# A helical minibinder against a bacterial DUF5067 protein

The target is a bacterial protein containing a DUF5067 domain, and the sequence used may be just one domain of it. The binding site spans helices, strands and loops, mixing polar, charged and hydrophobic side chains.

Target sequence: MSLLVLSTLLSACSTVSGSPASQSAPAPDEVLATSIGTYENRTLLVPDGRLALTALHKGKDYQGKPMFYVLFELTNTTEKTQNIQLMIQSFMEVSQTVHGKAQNLQYAVLTDSPFQDKLDRLADEINPGETIQGAYPYEFINENKPVHFKFRDRLLSLDEPIASEEITITEKSLVR

The binder has 63 residues and meets the site with two helices.

Starting binder: MDKKIIKILYEALNKIQKANKEIKKEIRKTKDKKDKEDKEILAKLAKFLNKAMNFIIKQIRKQ

Backbone model:
């Protein structure tokens, strides 16, 4: 019974709260953060870092196809210098549902961008204790459908996401 | 997974990221009209390397 504790907990949650839907909407269920970290106000806080999603913007890729930017603030709280792009990929998994199955969104390739300075940061390193602002570009599969965000700690964390959020990207999603 | 294999995967991640950085630089230098075919090859390679990084991250995370 490798899932003994989890199976028992899921059965109790199903009896009390309807567990199949709770993973897609953690905030409405008053579900507390996992033992590893928290995700509140579009901000992931885990032992290895802090990732705050500051804006979502639509754009066009190098072929004129729809894409979006995730603007972020990232803090490295590990004891080692890290690559920024690798930290983002290890904290955040982004997908859309295609024919009932999750499909991870691909990196969007750009030639020109209003956020080029922030995009350029992905190639940089981030030192222990440093905070930077950057951007990560994703291709839409369908720009009119929700985007699924799953958040985890770094590479050595548990497979289960700490939190997830479903966002339909519009001009008003996170922009102030 | 063996600790030696995990170390190899981390080294691969770093090397792939560095190659991807250079490919993205080349895409930005390429003039749209003259080098469309080259830009498309580089774009496909950049996307493939990003997928490879995600795959390796997932394998390491399963430890």
């Amino acid at each position: 019974m490798s899932l003994l504790v989890l199976s028992t907990l899921l059965s109790a949650c199903s009896t009390v709260s309807g567990s199949p839907a709770s993973q897609s909407a953690p905030a409405p269920d008053e579900v507390l953060a996992t033992s590893i970290g928290t995700y509140e106000n579009r901000t992931l806080l885990v032992p290895d870092g802090r990732l705050a999603l500051t804006a979502l913007h639509k754009g066009k890729d190098y072929q004129g196809k729809p894409m979006f930017y995730v603007l972020f603030e990232l803090t490295n709280t590990t004891e080692k210098t890290q690559n920024i792009q690798l930290m983002i990929q290890s904290f955040m998994e982004v997908s859309q549902t295609v024919h009932g199955k999750a499909q991870n969104l691909q990196y969007a390739v750009l030639t020109d961008s209003p956020f080029q300075d922030k995009l350029d940061r992905l190639a940089d390193e981030i030192n222990p204790g440093e905070t930077i602002q950057g951007a990560y570009p994703y291709e839409f599969i369908n720009e009119n459908k929700p985007v699924h965000f799953k958040f985890r700690d770094r590479l050595l964390s548990l497979d289960e996401p700490i939190a997830s959020e479903e966002i339909t990207i519009t001009e008003k999603s996170l922009v102030r | 997974m063996d600790k030696k294999i995990i170390k190899i995967l981390y080294e691969a991640l770093n090397k792939i990221q560095k190659a991807n950085k250079e490919i993205k630089k080349e895409i930005r230098k390429t003039k749209d009209k003259k080098d469309k075919e080259d830009k498309e090859i580089l774009a496909k390679l950049a996307k493939f390397l990003n997928k490879a990084m995600n795959f390796i991250i997932k394998q390491i995370r399963k430890q």

Nothing here is measured in a lab: all structures are computed, and each outcome reflects how a predicted interface is rated. Every variant is built on and compared with the best design so far, called the incumbent. Mutations always refer to the binder.

## The helix faces and the rim near target Tyr62

What does R28L/A43V/N50V do? Binder Arg28 forms a salt bridge with target Asp120 and rests against Gln116. Ala43 sits against the target's Tyr62 and Val109, while Asn50 hydrogen-bonds to its Gln85 and touches Tyr107. Predicted affinity falls sharply, and no reliable complex emerges. Lost polar bonds or crowding at position 43 could each be responsible.

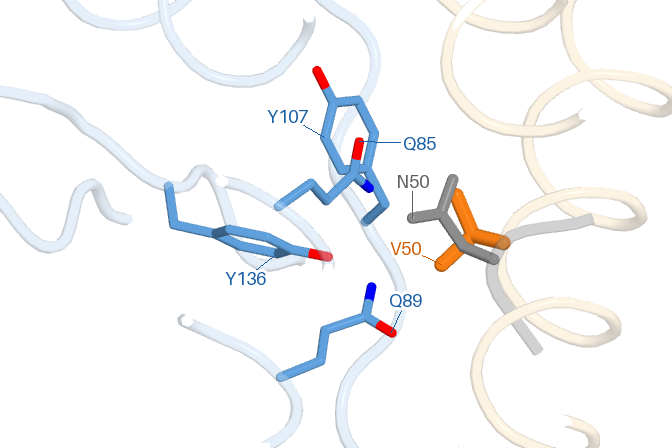
N50V near target Gln85, Gln89, Tyr107 and Tyr136, with the old side chain gray, the new one orange and target residues blue. The close-ups each come from a single predicted structure, whose polar contacts are dashed; only those that persist from model to model count as bonds in the text.

How does E40G fare? Glu40, in binder helix 2, lies against target Tyr62 and hydrogen-bonds to target Gln63. The mutation is predicted to be harmful, leaving the binder's placement uncertain. Glycine cannot make these side-chain contacts and may also loosen the helix.

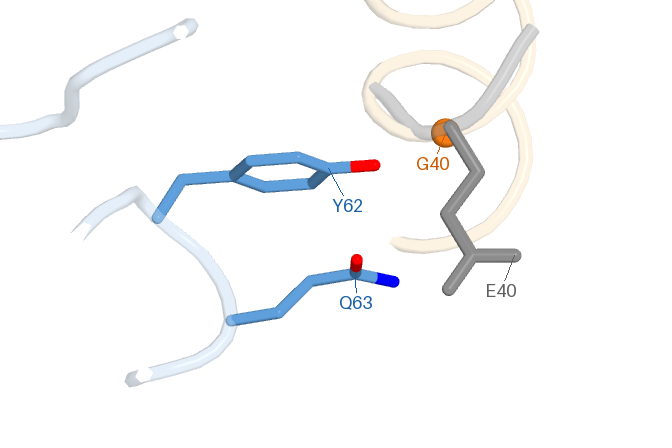
E40G beside target Tyr62 and Gln63.

What follows from the charge reversal K44E? Binder Lys44, a turn further along, has no lasting contact with the target. The change is expected to reduce affinity, and the model cannot dock the variant convincingly. Contacts do not explain this, though altered charge balance might.

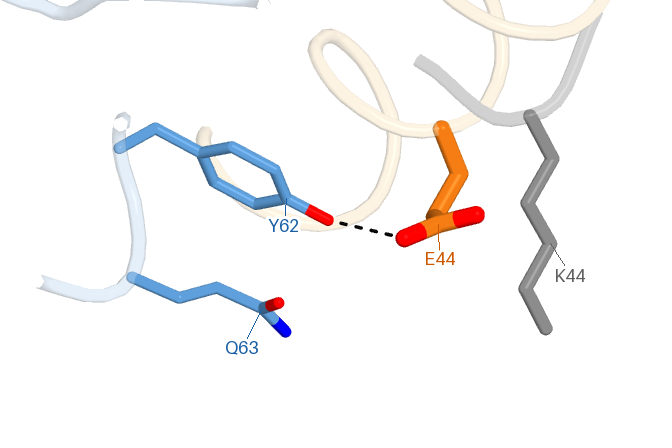
K44E with target Tyr62 and Gln63.

## The patch around target Leu86 and Gln89

What comes of Q17Y/N50Q/K62R? Binder Gln17, in helix 1, touches target Asn83, Asn50 bonds to target Gln85, and Lys62 grazes target Asp159. Together the mutations are predicted to be very harmful. With no dependable structure, the loss cannot be assigned to any one of them.

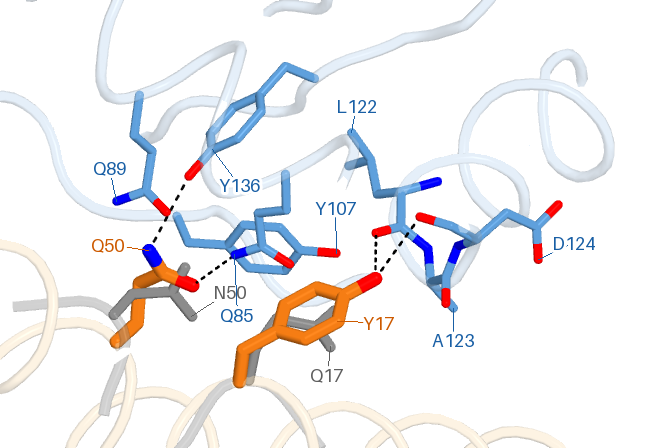
Q17Y/N50Q near target Gln85, Gln89, Tyr107, Ala123 and Tyr136.

Does L13N make a difference? Binder Leu13, in helix 1, meets target Leu86. Predicted affinity falls, and the binding arrangement becomes unclear. A polar amide is probably a poor partner for that hydrophobic side chain.

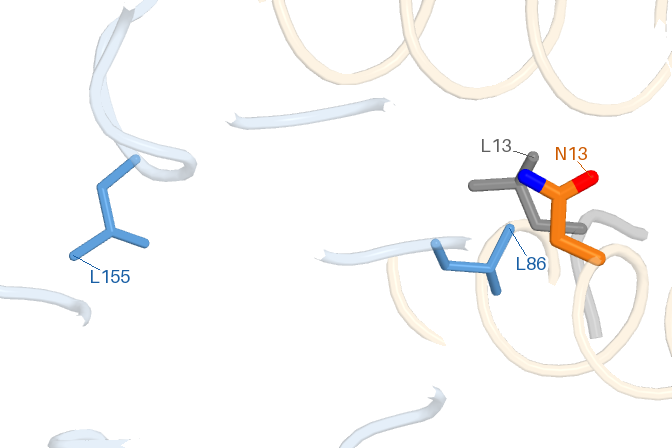
L13N near target Leu86 and Leu155.

What about Q17Y/N50H/M53S? Binder Gln17 and Asn50 still touch target Asn83 and Gln85, respectively, while Met53 only brushes the target's Gln85, Leu86 and Gln89. This combination is expected to enhance affinity and becomes the incumbent. Tyr17 spreads across target Asn83, Gln85, Leu86 and Gln89, and both it and Ser53 hydrogen-bond to Gln89. His50 nestles against target Tyr107 and Tyr136, bonding to the latter. Binder Tyr10 and Ile57 gain contact with Leu86, while Leu13 draws away from it and Lys24 loses a bond to Gln85. Rings that also hydrogen-bond seem to suit this patch, but Tyr17 appeared in a losing variant too, so credit belongs to the set.

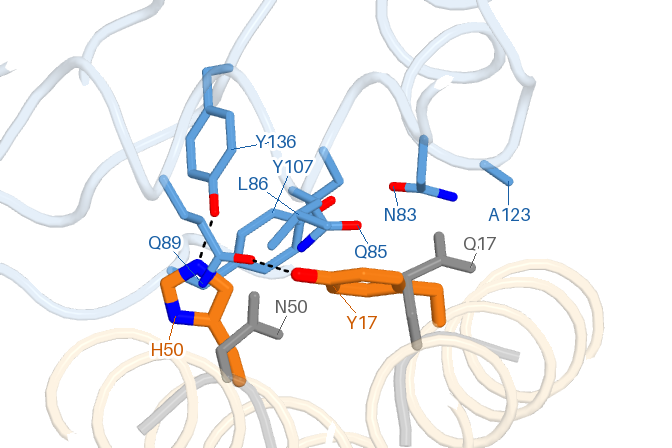
Q17Y/N50H among target Asn83, Gln85, Leu86, Gln89, Tyr107 and Tyr136.

## The charged contacts and the flanks of target Leu86

Where does R28F/I57F/Q63R lead? Binder Arg28 pairs with target Asp120, and Ile57, in helix 2, fits against target Leu86 and Gln89. The binder's terminal Gln63 has no stable partner. Predicted affinity drops steeply, with no trustworthy complex to inspect. The missing salt bridge and the bulkier residue at 57 are both plausible causes.

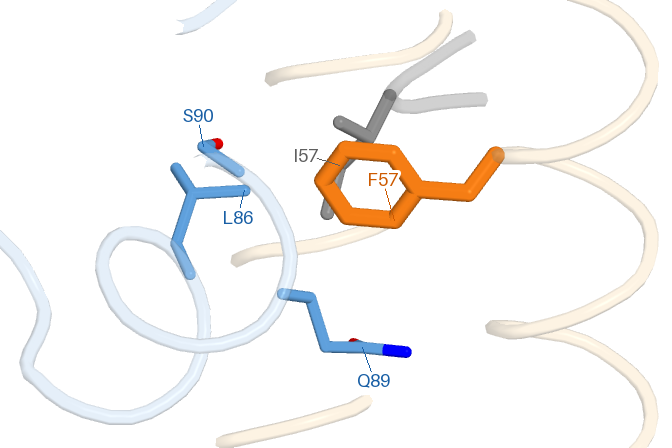
I57F beside target Leu86, Gln89 and Ser90.

And R28L/I57V/Q63Y, at the same positions? These again replace the binder's partners for target Asp120 and Leu86, plus its free terminal residue. The variant is predicted to be harmful. Leu28 touches target Thr111, Val57 trades target Leu86 for Ser90, and Tyr63 skims target Leu155. Binder Lys24 takes over the bridge to Asp120 but abandons target Tyr107, and Tyr10 and Arg61 reach target Arg154. These gains apparently do not repay the lost contacts.

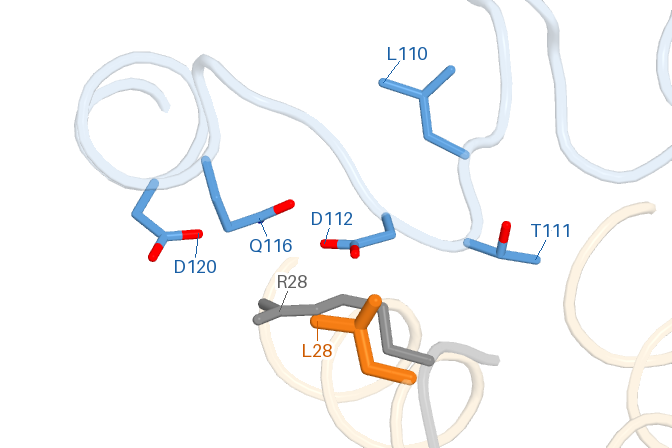
R28L near target Thr111, Gln116 and Asp120.

What is the effect of Y10Q? Binder Tyr10, early in helix 1, leans on target Leu86. This single mutation is expected to reduce affinity greatly, and the model finds no convincing fit. As at position 13, an amide probably covers the leucine poorly.

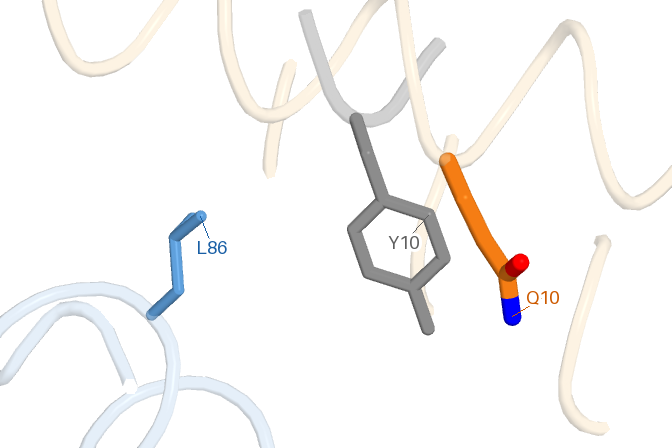
Y10Q beside target Leu86.

How does L13I/Y17R/K62R compare? Binder Leu13 and Lys62 lightly touch target Leu86 and Ser157, respectively, while Tyr17 covers the patch from target Asn83 to Gln89. Predicted affinity falls a long way. Ile13 meets Leu86, Arg62 still grazes Ser157, and binder Asn54 leans on Gln89. Arg17 keeps Asn83 and bonds to the backbone of target Ala123, but leaves Gln85, Leu86 and Gln89. Losing the ring's broad coverage is the likeliest cost.

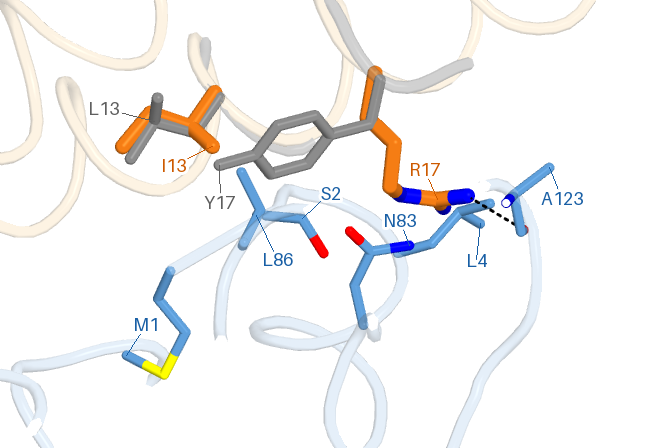
Y17R/L13I near target Asn83, Leu86 and Ala123, with the old binder laid onto the new pose.

What happens with R28E/K47Y/Q63K? Binder Arg28 and Lys47 form salt bridges with target Asp120 and Glu139, and Lys47 also touches target Val109. Binder Gln63 is unengaged. The set is predicted to be highly harmful and yields no reliable arrangement. Neither replacement can keep its bridge, and Glu28 may repel Asp120.

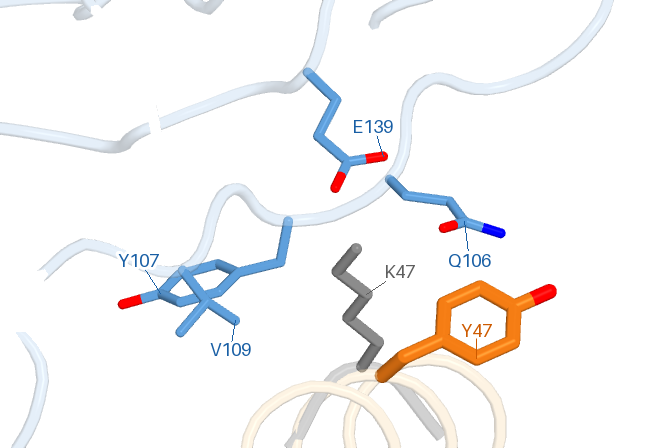
K47Y near target Gln106, Tyr107, Val109 and Glu139, with the variant laid onto the earlier design's pose.

What does K39I/E40R/I57Y change? Binder Lys39 rests on target Tyr62, Glu40 hydrogen-bonds to target Tyr62 and Gln63, and Ile57 contacts target Leu86 and Gln89. A large fall in affinity is predicted. Ile39 retains Tyr62, but Arg40 makes only glancing contact and Tyr57 keeps just Leu86. Binder Tyr17, Ser53 and Asn54 all lose their bonds to Gln89, with Ser53 turning to target Gln85, and Lys58 nears the like-charged target Arg154. The larger ring at 57 may disrupt the bonding around Gln89, though the lost Glu40 bonds could matter too.

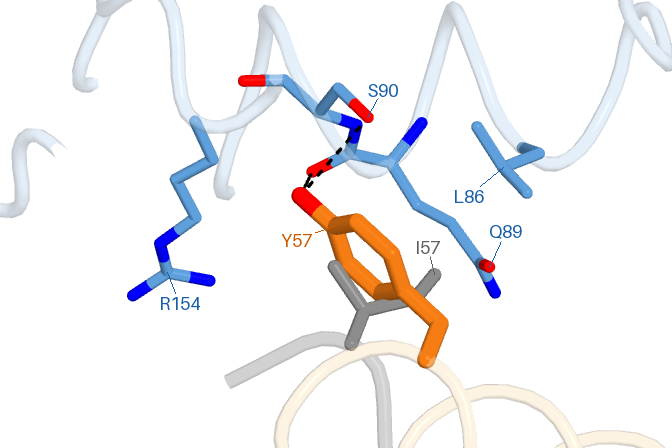
I57Y among target Leu86, Gln89, Ser90 and Arg154.

## The edge near target Arg154 and the face of helix 1

How does R61Y play out? Binder Arg61, late in helix 2, lies against target Arg152 and Ser157, placing two positive charges close together. Predicted affinity rises, making this variant the incumbent. Tyr61 settles against target Arg154 and Leu155. It probably helps by removing repulsion and offering a flat ring to those side chains.

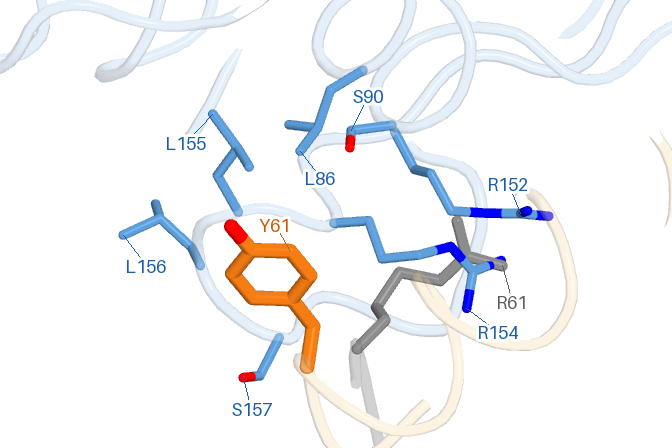
R61Y near target Arg152, Arg154, Leu155 and Ser157.

What results from Y17F/I27S/Q63Y? Binder Tyr17 hydrogen-bonds to target Gln89, Ile27 touches target Val109, and the binder's Gln63 now brushes target Ser157 and Leu158. The mutations are expected to reduce affinity. Phe17 keeps the ring's packing but lacks the bond, Ser27 loses Val109, and Tyr63 only grazes Ser157. Binder His50 stops packing against target Tyr136, although it and Ser53 gain hydrogen bonds to target Gln85. Either the missing hydroxyl or the lost hydrophobic contact could account for the decline.

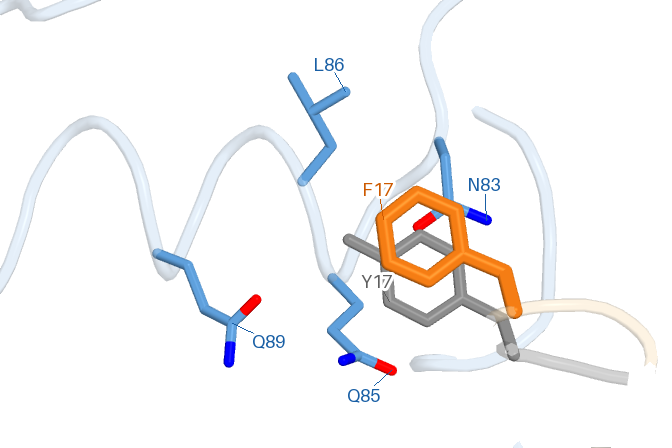
Y17F with target Asn83, Gln85, Leu86 and Gln89.

How do things stand with K21L/N54Q/K58Q? Binder Lys21 touches target Ala123, Asn54 bonds to target Gln89, and Lys58 lies along target Arg154. The combination is predicted to be harmful. Leu21 contacts both Ala123 and target Asp120, while Gln54 and Gln58 hardly reach their predecessors' partners. Losing a bond to Gln89 may matter, as may putting a hydrophobic group beside an acid.

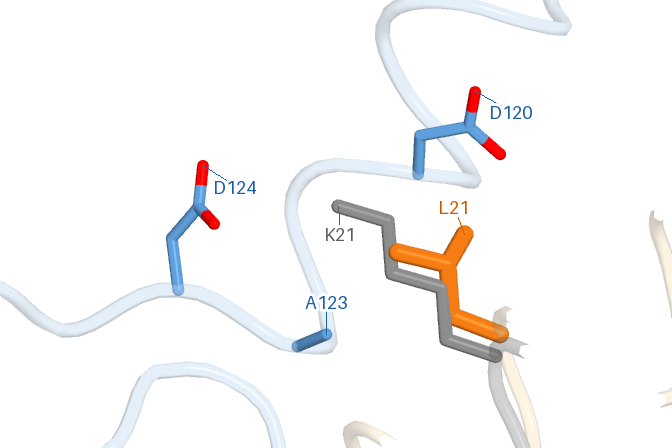
K21L near target Asp120, Ala123 and Asp124.

What does N14M/K58R/K62F do? Binder Asn14, in helix 1, skims target Asn83, Lys58 touches target Arg154, and Lys62 has no persistent contact. The variant is predicted to be helpful and replaces the incumbent. Met14 rests against Asn83, Arg58 leaves Arg154 to brush target Glu93, and binder Glu40 adds packing against target Tyr62. Phe62 remains unengaged. Fuller coverage of Asn83 and better charge placement may contribute, but neither is tested alone.

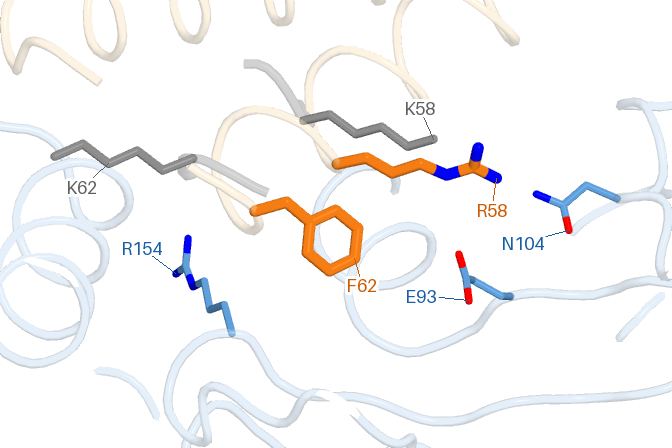
K58R/K62F with target Glu93, Asn104 and Arg154.

## The whole interface

The best design carries N14M/Q17Y/N50H/M53S/K58R/R61Y/K62F. Its interface is modelled with confidence, and its predicted affinity is far above that of the start.

Final binder: MDKKIIKILYEALMKIYKANKEIKKEIRKTKDKKDKEDKEILAKLAKFLHKASNFIIRQIYFQ

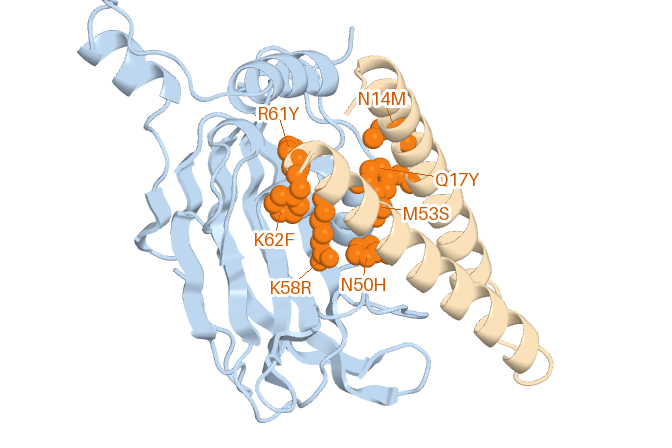
The final complex, with the target pale blue, the binder pale orange and side chains that differ from the start as orange spheres.

The predictions favor hydrophobic cover for target Leu86, supplied by binder Tyr10, Leu13 and Ile57, with hydrogen bonds beside it from Tyr17 and Ser53 to target Gln89. They also favor a polar ring, His50, against target Tyr107 and Tyr136, and a neutral aromatic, Tyr61, which in the final model packs against and hydrogen-bonds to target Arg154.

Around this centre, the favored design keeps binder Arg28 and Lys47 opposite target Asp120 and Glu139, and Lys24 bonded to target Tyr107. Glu40 bonds to target Tyr62 and Gln63, Ile27 and the small Ala43 meet target Val109, and Met14 covers target Asn83.

Single mutations argue against amides at binder positions 10 and 13, glycine at 40, glutamate at 44 and arginine at 61. Less certainly, since the evidence comes from combinations, the predictions discourage replacing Arg28 or Tyr17, resizing Ile57, or giving up hydrogen bonds to target Gln89.